Minibinder variants against a Deinococcus plasmid partitioning protein

The binder covered a mostly helical patch on a plasmid partitioning protein from Deinococcus, where exposed hydrophobic side chains lay among acidic and basic ones. All structures and binding effects described here came from computation, not from experiment.

Target sequence: MSDSDAPGGRVGPLVVAVAGLKGGIAKTTTCIHLAGVLADAGQKVLLADGDRIRTSTSWARSGLLPFTVAPVSSLARARDYDVVILDTEGGPDNTELLEFARTADLTLLPTTPDINGLDGAVQTAEILRTGGVTTDKFVCLLTMIRPKGMKEILARKALQDQGITVMTSAVRLSEAFRDAANSAVLVRDLKTDIAQKCWKDYEAVTTELIHRLSQGPEASA

Starting binder sequence: GGSDEDKDREYRRLKRDWDVGKKRSVFLLLYLKLLKEYGDDDDREEMRMIRRKLRRIFREMKRVARRMKKVKGADVRGNFRLVRRFERELAAI

Computed backbone of the complex, before any changes:
């Protein structure tokens, strides 16, 4: 039983942008696994690959992903899908970032709990805000979390003190994601316990993301 | 004319760059303080990286302020005072 069984009547797809100005923040992994979770739940999903090195397209080479991966030029067909995930590229003037963030229902910012991820997230958040994207239209997702230590807690505090919303759900650091990328599959296709836990991380992220989208900024008031 | 519009466009970009630099500085100074107070020996290399990045941001902010003055004759004395305050905060951490 799923909401995906309720066809008809809908105005266009749900659009989620995934953005970040730094490499190594799990942007493509997040796009791939959000799309995978939604597709497993019965949604027809398009992952629009805007990344300049086409990592999402390369991941799709296996033919085993349960969703469509195509260049951002394929957005002309977006209405054929239930959900569009935009794997964005920032570009020199941030024009593409702002275009996609203004179009999207929500922009997700994958953020590692270290200088690389945090500085990138703050920079992206300020670019979005000054470009007219209100703070209720984007949220950070902490990625590459280690099981022990203070880094997740400190990262959350630092981001929250800057008025940046952070997802309650987070994604762990694991070699399972690299193994999945190397084999061009989802982590759920790897048969190890840790890979299944990594999949559950993205199920929780996706559930929270959909909940936030169903509430809307006005509903939460 | 068109030259005046080009100056207006550049000045707006400089103000955005300034604001981004300010936000990054405030955030990274906070994060550095948190790592110093609550971090451990494994965080020492990251703290060094944050200090280097802050120094680069401060240099870029000064460059942006000088350019704002050159393009529009803006009074940037406050901008330089803010960067000096950030530099003192960094030195104290």
């Amino acid at each position: 039983m799923s909401d995906s069984d309720a066809p008809g009547g809908r105005v266009g797809p749900l659009v989620v942008a995934v953005a970040g100005l730094k490499g190594g923040i799990a942007k493509t992994t997040t796009c791939i696994h959000l799309a995978g979770v939604l597709a497993d739940a019965g949604q027809k999903v398009l992952l629009a690959d805007g990344d300049r090195i086409r990592t999402s397209t390369s991941w799709a080479r296996s033919g085993l992903l349960p969703f469509t991966v195509a260049p951002v030029s394929s957005l002309a067909r977006a209405r054929d899908y239930d959900v569009v995930i935009l794997d964005t590229e920032g570009g020199p003037d941030n024009t593409e970032l702002l275009e996609f963030a203004r179009t999207a229902d929500l922009t997700l910012l994958p953020t590692t709990p270290d200088i690389n991820g945090l500085d990138g997230a703050v920079q992206t958040a300020e670019i979005l805000r000054t470009g007219g994207v209100t703070t209720d239209k984007f949220v950070c997702l902490l990625t590459m979390i280690r099981p022990k230590g203070m880094k997740e807690i400190l990262a959350r505090k630092a981001l929250q003190d800057q008025g940046i919303t952070v997802m309650t759900s987070a994604v762990r650091l694991s070699e399972a994601f690299r193994d999945a990328a190397n084999s061009a599959v989802l982590v759920r296709d790897l048969k190890t316990d840790i890979a299944q836990k990594c999949w559950k991380d993205y199920e929780a992220v996706t559930t929270e993301l959909i909940h936030r989208l169903s509430q809307g900024p006005e509903a939460s008031a | 004319g068109g030259s005046d519009e080009d100056k207006d466009r550049e000045y707006r970009r400089l103000k955005r760059d300034w604001d981004v630099g300010k936000k990054r500085s405030v955030f990274l100074l906070l994060y550095l303080k948190l790592l110093k107070e609550y971090g451990d020996d494994d965080d020492r290399e990251e703290m060094r990286m944050i200090r280097r990045k802050l120094r680069r941001i401060f240099r870029e902010m000064k460059r942006v302020a000088r350019r704002m003055k050159k393009v529009k004759g803006a009074d940037v004395r406050g901008n330089f005072r803010l960067v000096r305050r950030f530099e003192r905060e960094l030195a104290a951490i």

The binder's first helix lay across the patch, with F27 and Y31 against target L118 and its neighbours, and L30, L34, L35 and Y38 along the stretch from target K151 to D161. The second helix covered target I115 with E46, M49 and I50. Binder R24 and K53 both formed salt bridges to target D119. This binder served as the first working design.

1. With Y31T, the binder was predicted to hold the target far less avidly. The tyrosine had rested against target L118 and hydrogen-bonded to the backbone of target P113, whereas the threonine candidate could not be placed reliably. A short, branched side chain probably could not fill the space left by the ring. The mutation was dropped.

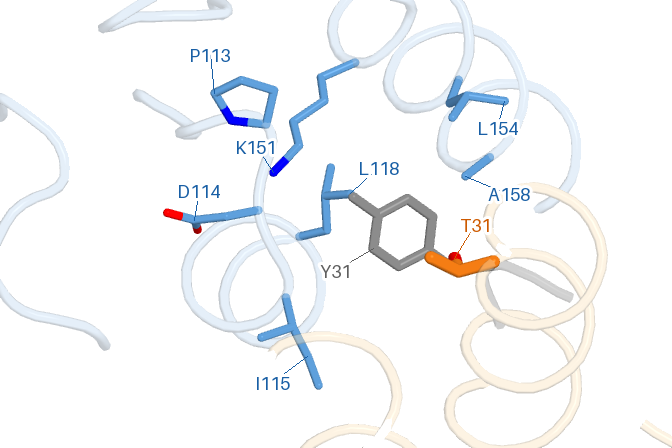
Y31T, with the old side chain in gray, the new one in orange, and target residues including P113, L118 and L154 in blue. Dashes in these pictures mark polar contacts in a single prediction; some don't hold up in repeat predictions, and the text doesn't count them.

2. The paired substitutions F27Y and Y31D were roughly neutral for predicted affinity. The binder, however, moved. F27 had occupied the hydrophobic surface around target L118, V122 and L159, with Y31 alongside. Now Y27 touched target L14 and S214 and hydrogen-bonded to D105, while D31 bonded to target H211 and S214. The tie therefore did not show that the original site tolerated these residues, and the working design stayed unchanged.

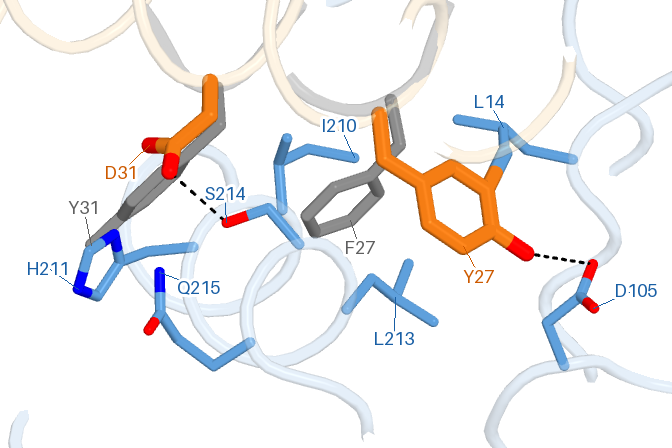
F27Y and Y31D near target L14, D105, H211 and S214, with the old binder laid onto the new pose.

3. In the prediction, K53R made binding stronger. Like the lysine, the arginine lay against target I115 and formed a salt bridge to D119, close to the positive charge of target K22. Its guanidinium group may have met the carboxylate with better geometry, though no new contact accounted for the gain. R53 was carried forward.

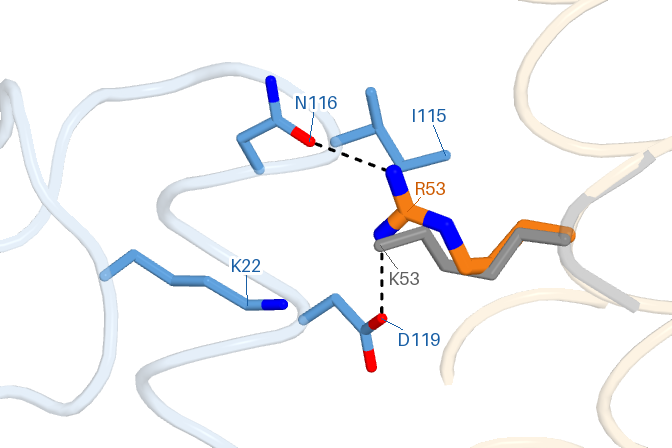
K53R beside target K22, I115 and D119.

4. With F27Q, computed binding deteriorated sharply relative to the working design. The phenyl ring had contacted target L118, V122, A158, L159 and Q162, and with glutamine no dependable binding arrangement emerged. Burying an amide against that largely nonpolar surface was probably costly. The candidate was set aside.

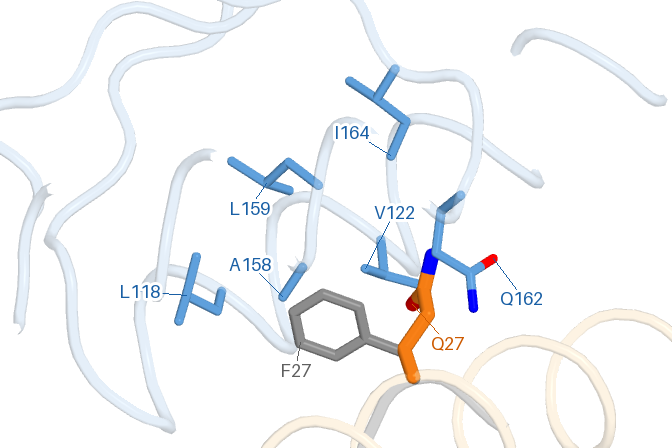
F27Q among target L118, V122, A158 and Q162, with the variant laid onto the earlier design's pose.

5. For the candidate carrying R24Q and F27I, the modelled interface bound worse. The binder shifted, giving up the R24 salt bridge to target D119 and the hydrophobic contacts of F27. Instead, Q24 met target E218, and I27 met target L14, L213 and S214. Either mutation could have been responsible, and neither was kept.

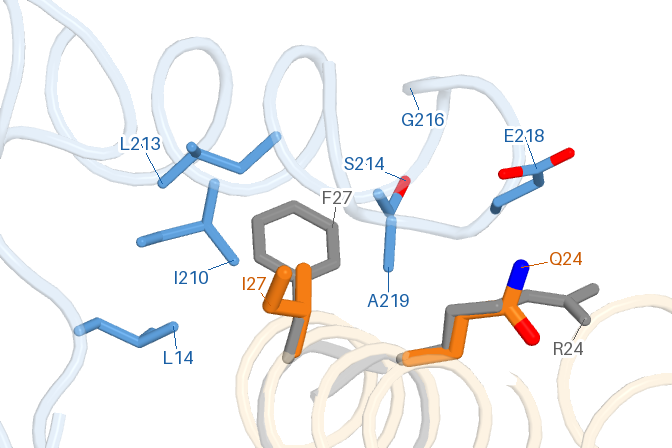
R24Q and F27I near target L14, L213, S214 and E218, with the old binder laid onto the new pose.

6. With L28Q, the binder was expected to bind less avidly. The leucine had leaned on target D119; the glutamine hydrogen-bonded to it and touched target I115. Elsewhere, binder K23 gained a salt bridge to target E126 and Y31 reached I115, but binder V20, F27 and L30 lost contact with target E126, L159 and A158, respectively. The new polar bonds apparently did not repay the lost packing, and L28 stayed.

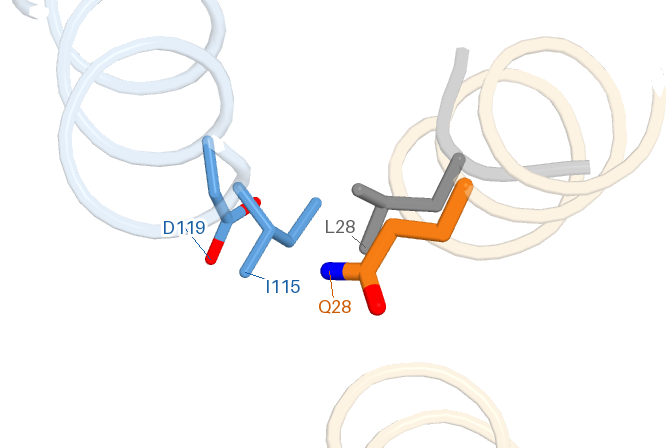
L28Q beside target I115 and D119.

7. The R16V substitution enhanced predicted affinity. At the edge of the site, the arginine on the first helix had only grazed target T130, whereas the valine sat against it. A compact nonpolar side chain plausibly suited the threonine's methyl group better than a long, charged one. V16 joined R53 in the working design.

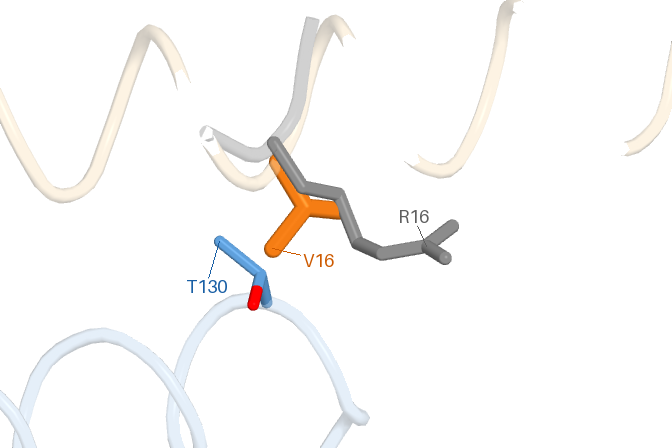
R16V next to target T130.

8. Together, D19S and Y31F made predicted binding much stronger. Binder D19 had been close to the like charge of target E126, and the serine replaced that pairing with a hydrogen bond. At position 31, the tyrosine had touched target L118 but by now lacked its bond to P113. The phenylalanine contacted both L118 and L154, and binder L34 also reached target L154. Relief of repulsion and fuller hydrophobic packing were both plausible causes, but their shares could not be separated. Both mutations were carried forward.

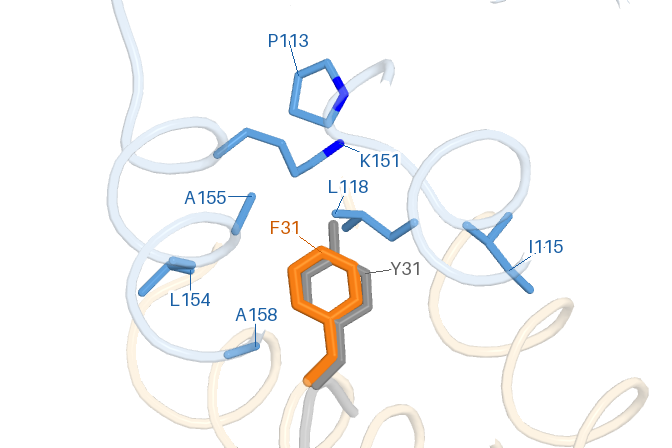
Y31F among target P113, L118, L154 and A155.

9. Against the updated working design, computed binding deteriorated severely with R24M. The arginine had paired with target D119 and lain along Q123, and the methionine candidate yielded no trustworthy complex. Methionine is long and flexible but uncharged, which pointed to the salt bridge as the important loss. R24 was retained.

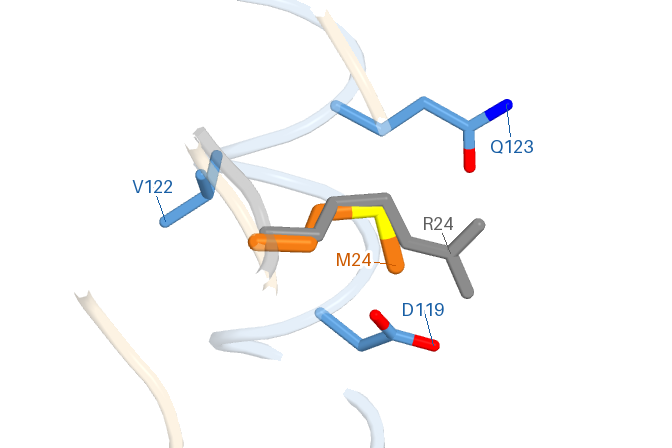
R24M near target D119, V122 and Q123.

10. For the R53K variant, the modelled interface bound worse. The lysine kept the salt bridge to target D119 and the contact with I115, and it remained near target K22, so the contacts again offered little explanation. The reversal did agree with the third candidate, now on a different background. R53 stayed.

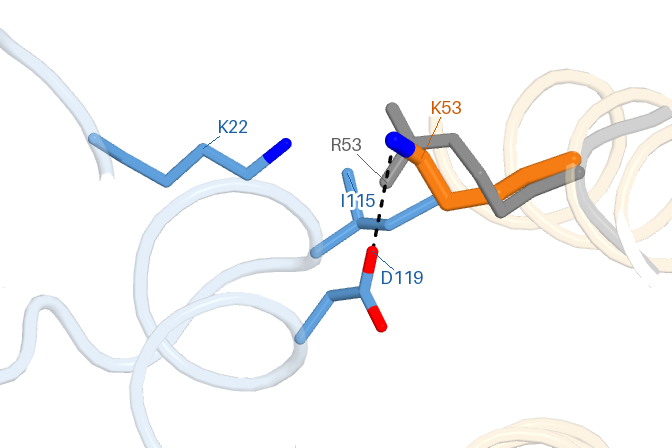
R53K beside target K22, I115 and D119.

11. With F31V and E46I, the binder was predicted to bind far less avidly. The valine lost the ring's contacts with target L118 and L154 and only brushed I115 and A158. On the second helix, the isoleucine still touched target I115 but gave up the glutamate's hydrogen bond to that residue's backbone, its salt bridge to K151 and its contact with D114. Binder L35 and Y38 also came away from target K151 and L154. Both mutations removed interactions, so neither could be singled out, and both were dropped.

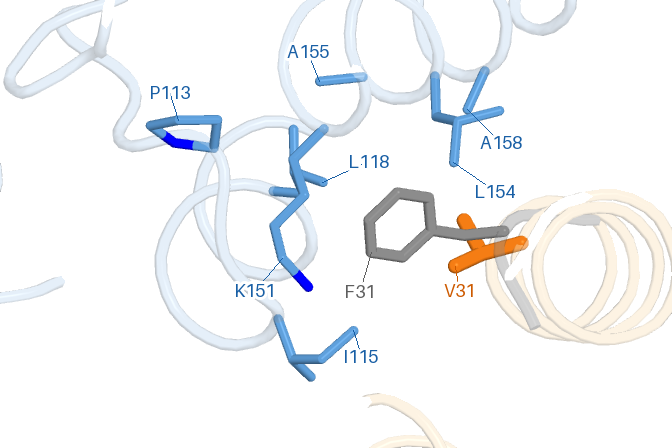
F31V among target I115, L118, L154 and A158.

12. The K23L substitution greatly reduced predicted affinity. The lysine had rested against target E126, and the leucine kept that contact while adding target V122 and Q162. Packing alone therefore did not explain the result. Losing a positive charge near the acidic E126 may have mattered, although no salt bridge joined them in the working design. K23 was kept.

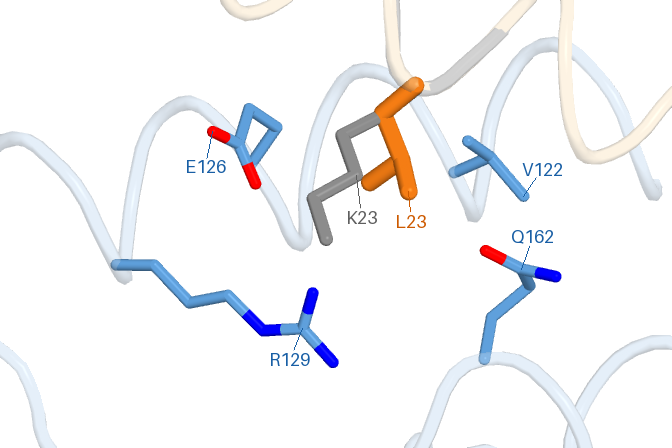
K23L near target V122, E126, R129 and Q162.

13. In the prediction, L28Y made binding much weaker. The leucine was by then only skimming target I115 and D119, whereas the tyrosine pressed against both and hydrogen-bonded to D119. Binder F27 and F31 gained contacts around target I115, but F27, L35 and Y38 lost target L159, K151 and L154, respectively. As with glutamine here, a longer side chain bonding to D119 seemed to unsettle the rest of the helix. The mutation was discarded.

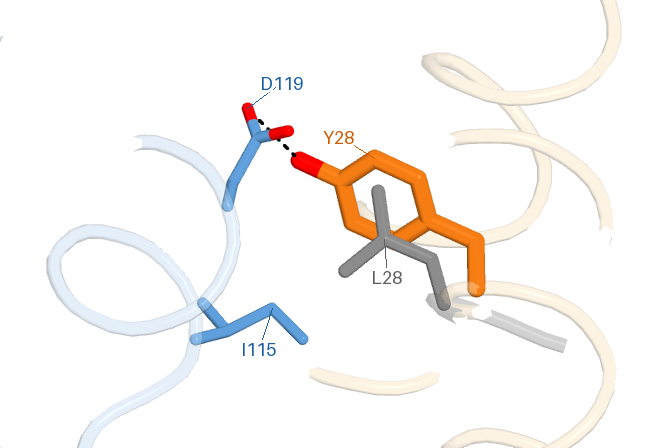
L28Y beside target I115 and D119.

14. With V16Q, computed binding deteriorated relative to the working design. The glutamine traded the valine's packing against target T130 for a hydrogen bond to it. At the rim of an interface, where water competes for polar groups, that bond was probably worth less than the nonpolar contact. V16 remained.

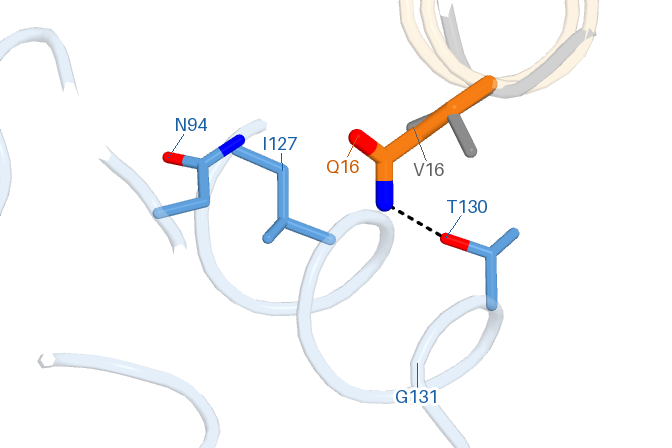
V16Q near target I127, T130 and G131.

15. For the F27A variant, the modelled interface bound better. The alanine kept contact with target V122 and Q162 but gave up L118, A158 and L159. Binder L28 now settled against target L118 and D119, and F31 reached D114, while L35 and D43 lost their interactions with target K151. Removing the ring may have let the helix seat differently without burying a polar group, as glutamine would have done. The earlier mutations here were made on other backgrounds, so that comparison was tentative. A27 was kept.

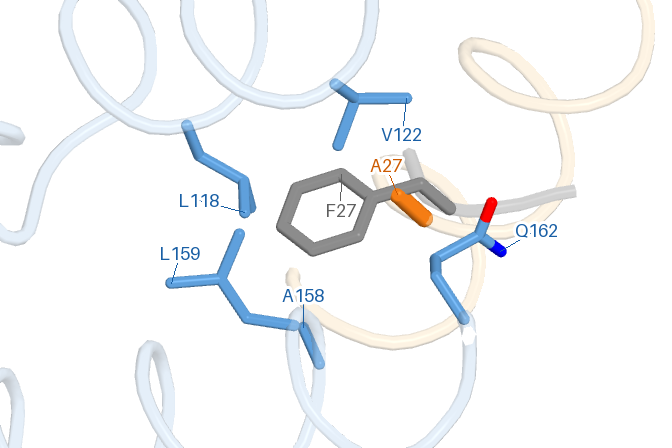
F27A among target L118, V122, A158, L159 and Q162.

This last candidate was the best overall. It carried R16V, D19S, F27A, Y31F and K53R, had a confidently modelled interface, and was predicted to bind far better than the starting design.

Final binder sequence: GGSDEDKDREYRRLKVDWSVGKKRSVALLLFLKLLKEYGDDDDREEMRMIRRRLRRIFREMKRVARRMKKVKGADVRGNFRLVRRFERELAAI

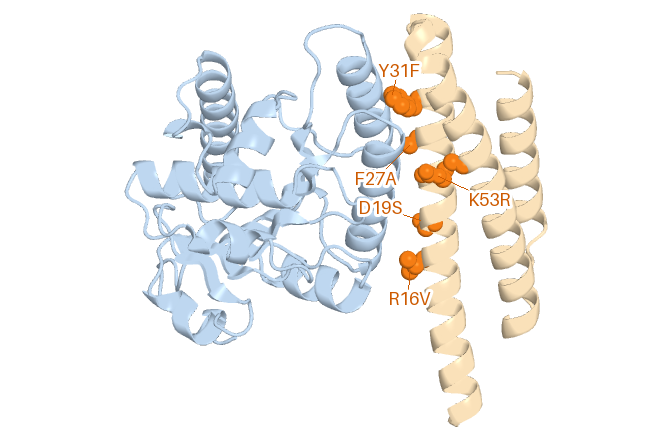
The whole final complex, with the target in pale blue, the binder in pale orange, and the side chains that differ from the start as orange spheres.

Against this target, the predictions favored a hydrophobic centre flanked by matched charges. Binder position 31 did best with an aromatic ring over target L118 and L154, supported by leucine at 28 and, in the final background, a small alanine at 27. Target D119 was best served by arginines at binder positions 24 and 53. Near target E126, the favored residues were lysine at 23 and serine at 19, though the serine was introduced only together with F31. Valine at 16 suited target T130. The best design also kept E46 against the backbone of target I115 and the charge of K151, although its contribution was never isolated.

The predictions disfavored removing the positive charge at 23 or 24, putting a short branched residue at 31, placing glutamine at 16 or 27, and putting glutamine or tyrosine at 28. An added hydrogen bond repeatedly accompanied weaker predicted binding when it came at the expense of nonpolar packing.